The nanobody covers a patch on a DUF3168 domain-containing protein from Paracoccaceae, made up of one face of a helix, the end of another helix and the loops beside them. Acidic side chains lie there alongside nonpolar ones. All the structures and outcomes below come from computational prediction, without experimental confirmation.

Target sequence: MSQFKKDISKKLADAVPGVRVVPSFNNGHYPAVVFSFRNGQREAFYKDSYGIAETELTVSIFADSYSKQTELAEYIKTDFHAFNGTIGQTRILRSEVTNSFETTLDGGKIYQEIITIRILM

Starting nanobody: EVQLVESGGGLVEAGGSLRLSCVASGLPSDSPRMAWFRQVPGQEREFVSHIGRSGYWTYYADSVKGRFTISRDNAKNAMYLQMNELKPDDTAVYYCAAKRGYGGSITADGEYLFWGQGTQVTVSS

Modelled complex:
Amino acid sequence: MSQFKKDISKKLADAVPGVRVVPSFNNGHYPAVVFSFRNGQREAFYKDSYGIAETELTVSIFADSYSKQTELAEYIKTDFHAFNGTIGQTRILRSEVTNSFETTLDGGKIYQEIITIRILM
Amino acid sequence: EVQLVESGGGLVEAGGSLRLSCVASGLPSDSPRMAWFRQVPGQEREFVSHIGRSGYWTYYADSVKGRFTISRDNAKNAMYLQMNELKPDDTAVYYCAAKRGYGGSITADGEYLFWGQGTQVTVSS
Repeated sequence: MSQFKKDISKKLADAVPGVRVVPSFNNGHYPAVVFSFRNGQREAFYKDSYGIAETELTVSIFADSYSKQTELAEYIKTDFHAFNGTIGQTRILRSEVTNSFETTLDGGKIYQEIITIRILM
Repeated sequence: EVQLVESGGGLVEAGGSLRLSCVASGLPSDSPRMAWFRQVPGQEREFVSHIGRSGYWTYYADSVKGRFTISRDNAKNAMYLQMNELKPDDTAVYYCAAKRGYGGSITADGEYLFWGQGTQVTVSS
């Protein structure tokens, strides 16, 4: 796993200590936080043409009640909202929560929230 | 005005138990995330335990995991630390602290805005 992905994984784990944070998929153990990245397109921005990389981070939160799920989601959202700074070796110019939505699994026994975070580097 | 008041400290023999309480008043909003820290004179403050706003999500320093239990009663604006199997190394002043709902590390004392005056715990061998 790349250093960028390792650093982001640590930021997520620090936001929800004691909760399992795993890449790509959950093996059926709840509660859990699952993250994945969509490969970003490089963009030349504006008249100044800065080479800023953009990556989309998707975070799925699973818990056995709505209140448990939404509390974890709030911690992640507030930790990533309007963030700039260095995490380990990774410099983040800006991260923002761009979308989230809620759903249920397993016949309504598991609550899920899916958060989309745009990261500029 | 925000006040956090710890109580329940004292002298106890090694292997014994104590229950600390922290009662909050004047907090600006909802039940915040809260923590216990401890400090031995001449040393930096050490993280002990953290509890989320609902009381469900908890976290412990490795040195106290399995022996200490954090809990809260939001109707009373109170937080508790049940300390079992106490060791001489647990001797310290214990502080309760309250965090805003902002991000950041829960183990760093700089992330906590409001602090109590502390209660002394002394564990004799």

Numbering runs sequentially along each chain, with no antibody scheme applied. At the start, the binder's CDR2 makes most of the contacts. Its Arg53 forms a salt bridge with target Glu74 and backbone hydrogen bonds to Glu71 and Tyr75, while binder Tyr56 and Tyr59 rest on target Lys68 and Pro17, respectively. CDR1 reaches target Tyr75, and CDR3 reaches Pro17 and Asp79.

Each variant carries one replacement in the binder and is compared with the template, meaning the best design up to that point.

Trp57Leu changes a CDR2 residue that lies against target Val19, Pro31, Lys68, Glu71 and Leu72 and hydrogen bonds to the Lys68 backbone. The variant comes out behind in the prediction. It has no reliable placement on the target, so its contacts cannot be interpreted. Leucine is hydrophobic too, but may lack the breadth to cover this patch.

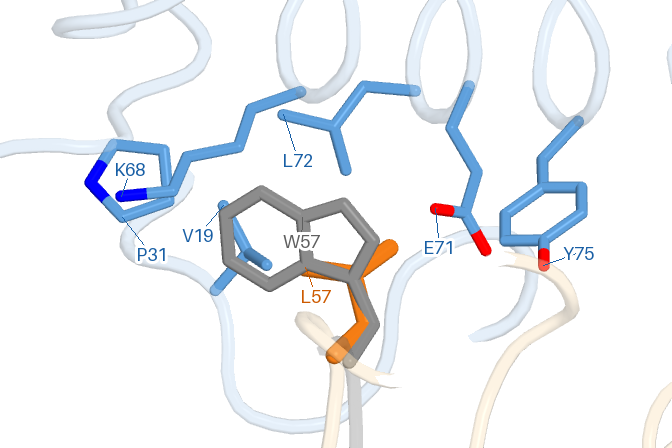
Trp57Leu near target Val19, Pro31, Lys68, Glu71 and Leu72, with the old side chain gray, the new one orange and target residues blue. In every panel, a dashed line is a polar contact in that particular model; some don't hold up in repeat predictions, and the text doesn't count them.

Tyr102Phe removes the hydroxyl from a CDR3 residue that only grazes target Thr78. It scores about level with the template and is not kept. The phenylalanine lies against target Tyr75 and Thr78, but that closer fit brings no clear gain, and the hydroxyl appears dispensable.

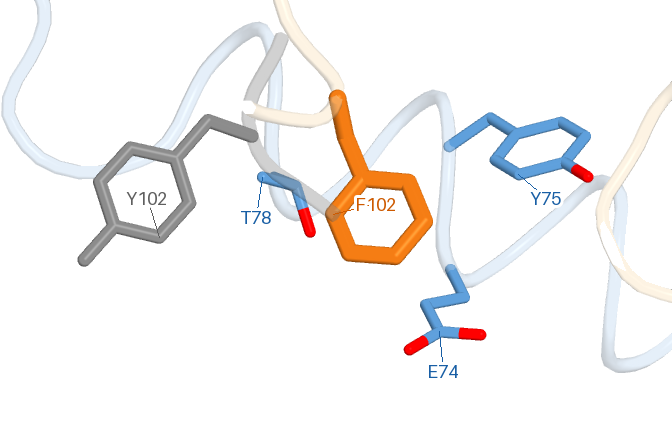
Tyr102Phe beside target Glu74, Tyr75 and Thr78.

Ser54Arg replaces a CDR2 serine that hydrogen bonds to target Glu71 through both side chain and backbone. The calculation strongly disfavors it, and yields no dependable pose. Arginine might seem a natural partner for glutamate, but a long side chain probably cannot reproduce the close geometry that serine offers.

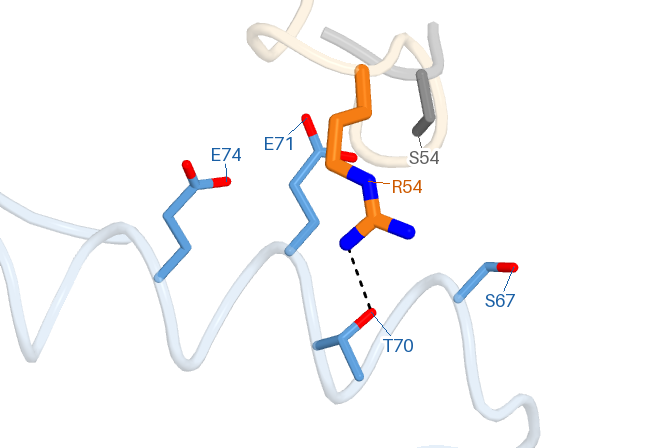
Ser54Arg with target Ser67, Thr70, Glu71 and Glu74.

Gly103Glu puts an acid on a CDR3 position that brushes target Thr78 and Asp79. This variant scores far below the template. Its position on the target is uncertain. Repulsion from Asp79 is a plausible cause, as is the loss of glycine's compactness and backbone freedom.

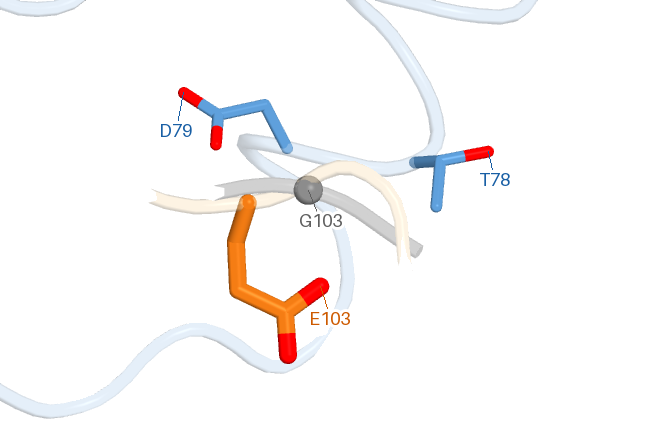
Gly103Glu next to target Thr78 and Asp79.

Ile106Val shortens a CDR3 side chain that rests on target Pro17. It comes out ahead in the prediction and becomes the template. Valine rests on the same proline, so the contacts do not explain the gain. Possibly the smaller branched group fits there more easily while staying nonpolar.

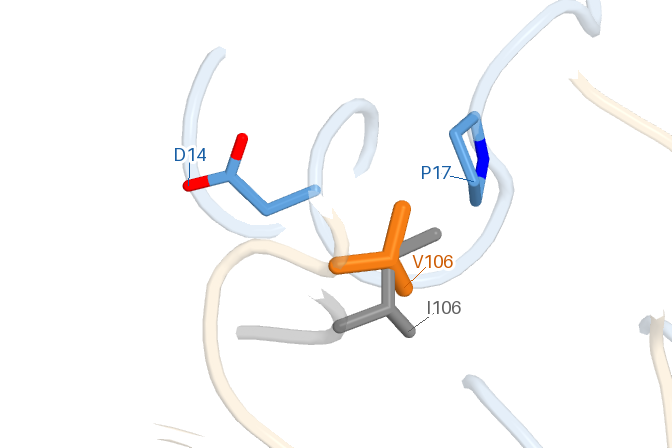
Ile106Val by target Asp14 and Pro17.

Trp57Glu trades the indole that covers target Val19, Pro31, Lys68, Glu71 and Leu72 for a carboxylate. The variant falls far behind, and the prediction cannot place it with confidence. Although Lys68 could offer an opposite charge, the glutamate would probably be partly buried among nonpolar groups and close to the acidic Glu71.

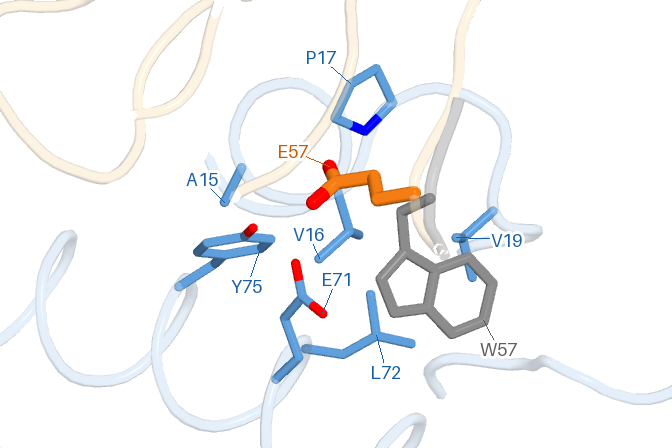
Trp57Glu, laid onto the earlier design's pose, with target Pro17, Val19, Glu71, Leu72 and Tyr75.

Tyr102Asn swaps a ring for a small amide. In the current template, that ring leans on target Tyr75 and Thr78. The calculation favors the replacement, and it is carried forward alongside Val106. Asparagine keeps both neighbors, also touches target Glu74 and forms a hydrogen bond to it. That bond is a likely source of the gain, since neither aromatic residue makes it.

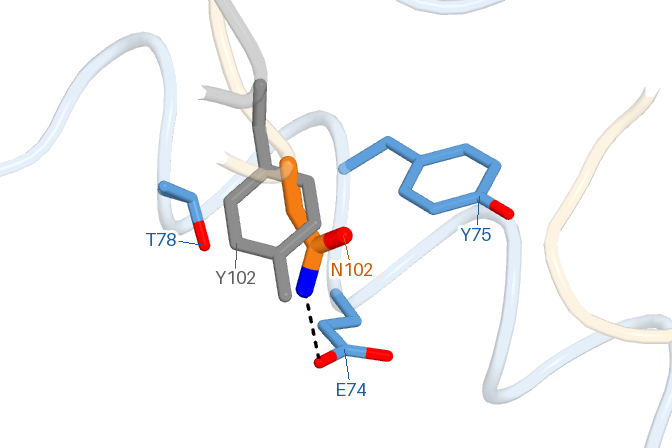
Tyr102Asn against target Glu74, Tyr75 and Thr78.

Trp57Phe puts a single ring in place of the indole, which spans target Val19, Pro31, Lys68, Glu71 and Leu72 and bonds to the Lys68 backbone. The variant scores above the template and takes its place, now carrying Phe57, Asn102 and Val106. Phenylalanine covers the same residues without the hydrogen bond, so that bond is evidently optional. The contacts alone do not account for the gain, though a more compact, wholly nonpolar ring may sit more comfortably.

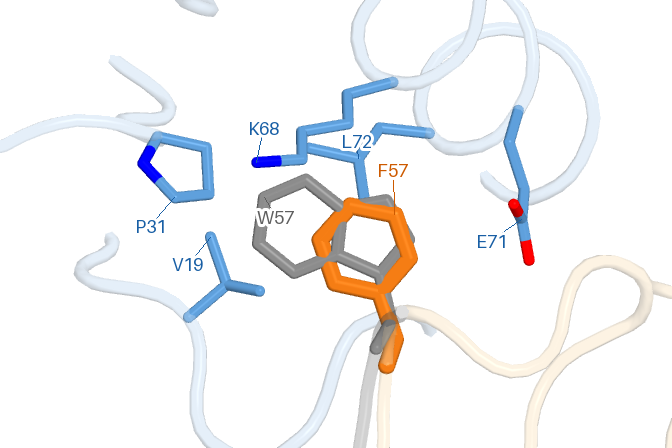
Trp57Phe among target Val19, Pro31, Lys68, Glu71 and Leu72.

Gly104Arg adds a long cationic side chain where the CDR3 backbone hydrogen bonds to target Asp79. The prediction puts it far behind. The backbone bond disappears, and arginine makes only glancing contact with target Asp14 and Asp79. Binder Asn102 also loses its bond to Glu74 and its contact with Tyr75. The added bulk seems to displace the loop, with no salt bridge to compensate.

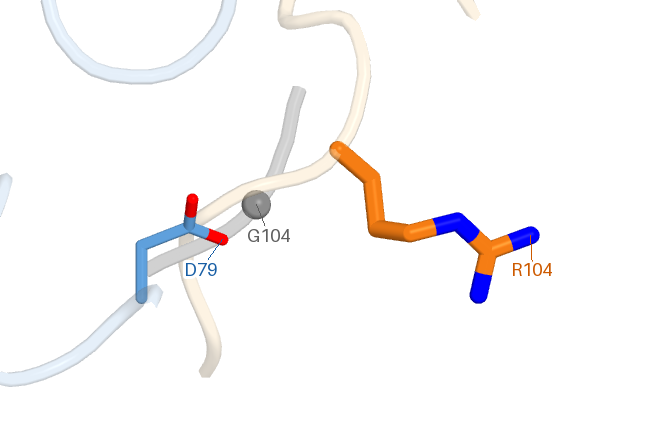
Gly104Arg near target Asp79.

Arg33Leu alters the CDR1 residue that lies on target Tyr75 and, in this template, hydrogen bonds to the backbone of target Ala15. It is heavily disfavored by the calculation, and no trustworthy pose emerges. Leucine is shorter and has no side-chain donor, so it presumably cannot link the two parts of the surface as arginine does.

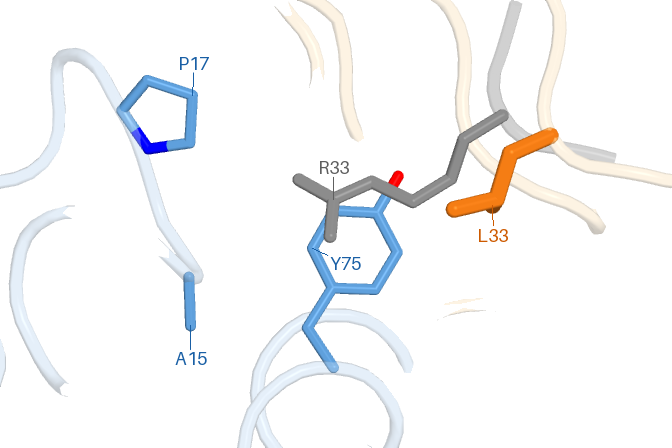
Arg33Leu with target Ala15, Pro17 and Tyr75.

Gly104Pro places a rigid ring at the glycine whose backbone bonds to target Asp79. This one scores below the template. Proline merely skims Asp79, and binder Arg53 shifts its packing from target Tyr75 to Glu71. Proline has no backbone NH to donate and restricts the loop's shape. Since arginine also loses the bond, the position probably depends on glycine's small size or flexibility.

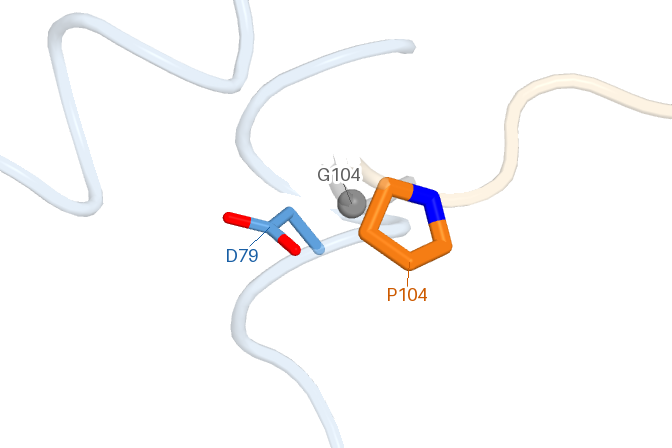
Gly104Pro beside target Asp79.

Phe57Leu tries leucine again, this time in place of the phenyl ring on target Val19, Pro31, Lys68, Glu71 and Leu72. It comes out far behind in the prediction. Leucine touches target Glu71, Leu72 and Tyr75 but gives up Val19, Pro31 and Lys68, while binder Tyr56 picks up target Ser67. A flat ring appears to bridge the helix and loops in a way this branched chain cannot.

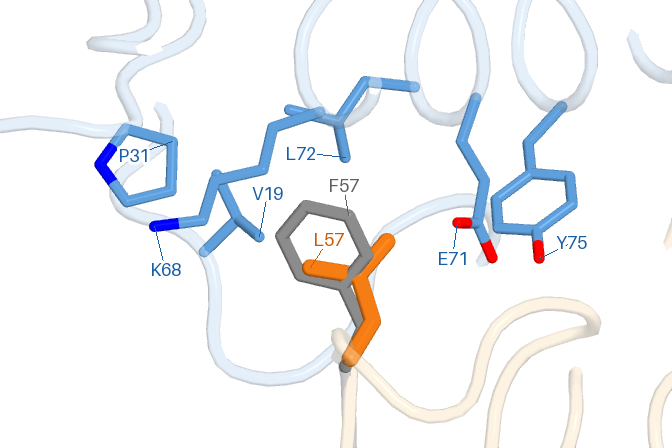
Phe57Leu with target Val19, Pro31, Lys68, Glu71, Leu72 and Tyr75.

Phe57His offers a smaller, polar ring to the same patch around target Val19, Pro31 and Leu72. The variant scores well below the template, by a large margin. Histidine leaves phenylalanine's partners for target Val16 and Pro17 and hydrogen bonds to the Pro17 backbone, while binder Tyr56 gains contact with target Pro31. Being aromatic is apparently not enough, and the ring probably has to be largely hydrophobic too.

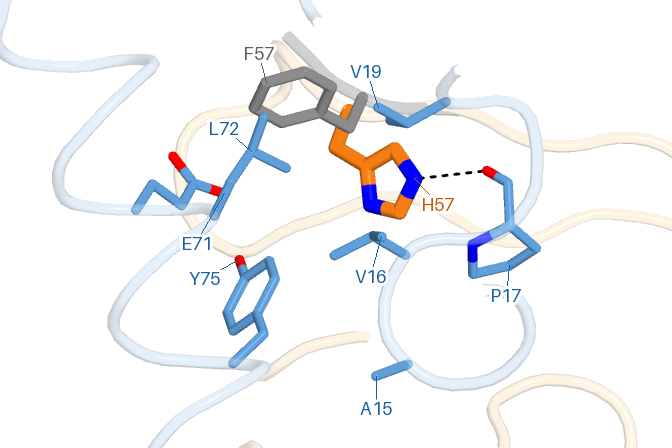
Phe57His near target Val16, Pro17, Val19, Glu71 and Leu72.

Val106His brings an imidazole to the CDR3 position that sits on target Pro17. The calculation disfavors it. Histidine retains Pro17 and adds both contact with target Asp14 and a hydrogen bond to its backbone, so the contacts give no obvious reason for the drop. As valine also beats isoleucine, a small nonpolar group may simply suit the space best.

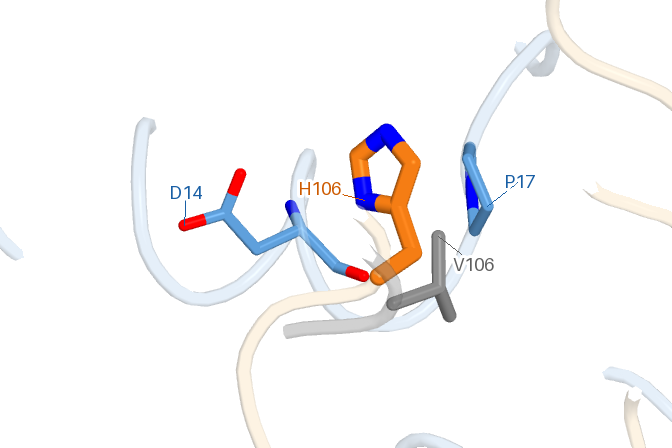
Val106His alongside target Asp14 and Pro17.

Gly52Tyr introduces a large ring at a CDR2 position in only faint contact with target Glu71 and Tyr75. It lands far below the template. Tyrosine presses against target Val16, Glu71 and Tyr75 and bonds to the Pro17 backbone. However, binder Arg53 loses its packing against Tyr75, and binder Phe57 loses Glu71. The ring seems to win its contacts by crowding neighbors that were already well placed.

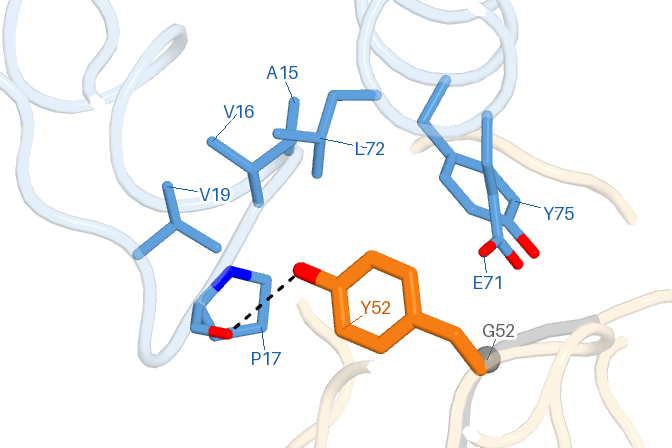
Gly52Tyr among target Val16, Pro17, Glu71 and Tyr75.

Gly103Asp puts a shorter acid at the glycine, which now lightly touches target Tyr75, Thr78 and Asp79. It is strongly disfavored and, like the glutamate variant, lacks a reliable pose. Both results fit repulsion from Asp79, but without a neutral replacement, charge cannot be separated from a need for glycine itself.

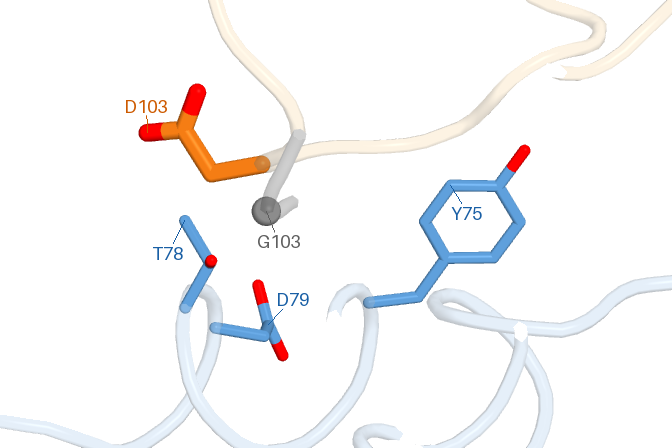
Gly103Asp close to target Tyr75, Thr78 and Asp79.

Asn102Val exchanges the amide that bonds to target Glu74 and lies against Tyr75 and Thr78 for a nonpolar group of similar size. The variant comes out behind. Valine touches all of these residues but cannot form the side-chain hydrogen bond, which supports the idea that asparagine's advantage comes from its polar group rather than size alone.

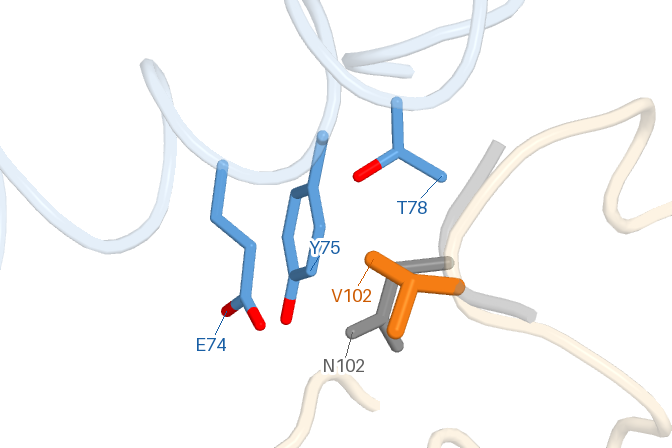
Asn102Val against target Glu74, Tyr75 and Thr78.

The best design overall is Trp57Phe+Tyr102Asn+Ile106Val. It scores far above the starting nanobody, and its interface is predicted with confidence.

Final sequence: EVQLVESGGGLVEAGGSLRLSCVASGLPSDSPRMAWFRQVPGQEREFVSHIGRSGYFTYYADSVKGRFTISRDNAKNAMYLQMNELKPDDTAVYYCAAKRGNGGSVTADGEYLFWGQGTQVTVSS

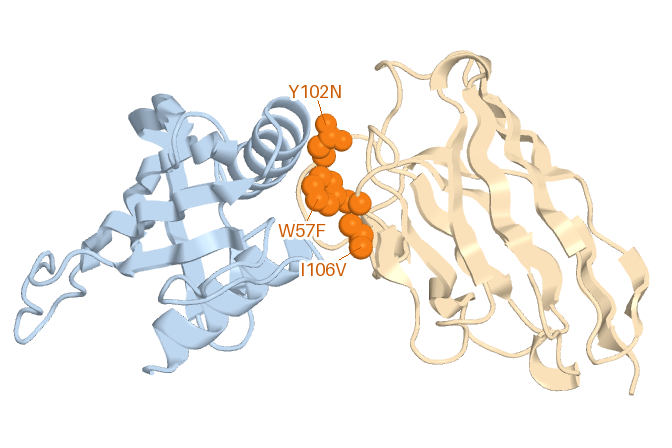
The whole final complex, with the target pale blue, the binder pale orange and the side chains that differ from the start as orange spheres.

For this target, the predictions favor a hydrophobic aromatic ring at binder position 57, ideally phenylalanine, spanning target Val19, Pro31, Lys68, Glu71 and Leu72. Along the acidic helix they favor short polar side chains, with binder Ser54 bonding to Glu71 and Asn102 to Glu74. Binder Arg33 is preferred over leucine for reaching the target's Ala15 backbone and Tyr75, and small, nonpolar Val106 is preferred against Pro17. Binder Arg53, Tyr56 and Tyr59 also contribute to the modelled interface, but they are never replaced, so their importance is untested.

The calculations favor keeping glycine at binder positions 52, 103 and 104, where the loops run close to the helix and the backbone at 104 bonds to target Asp79. They argue against acids at 57 or 103, leucine or histidine at 57, histidine at 106, proline at 104 and a large ring at 52. They also argue against arginine at 54 or 104, despite the nearby target acids. Extra contacts do not by themselves improve predicted binding here, and the favored replacements are all smaller than the original residues while keeping their packing partners.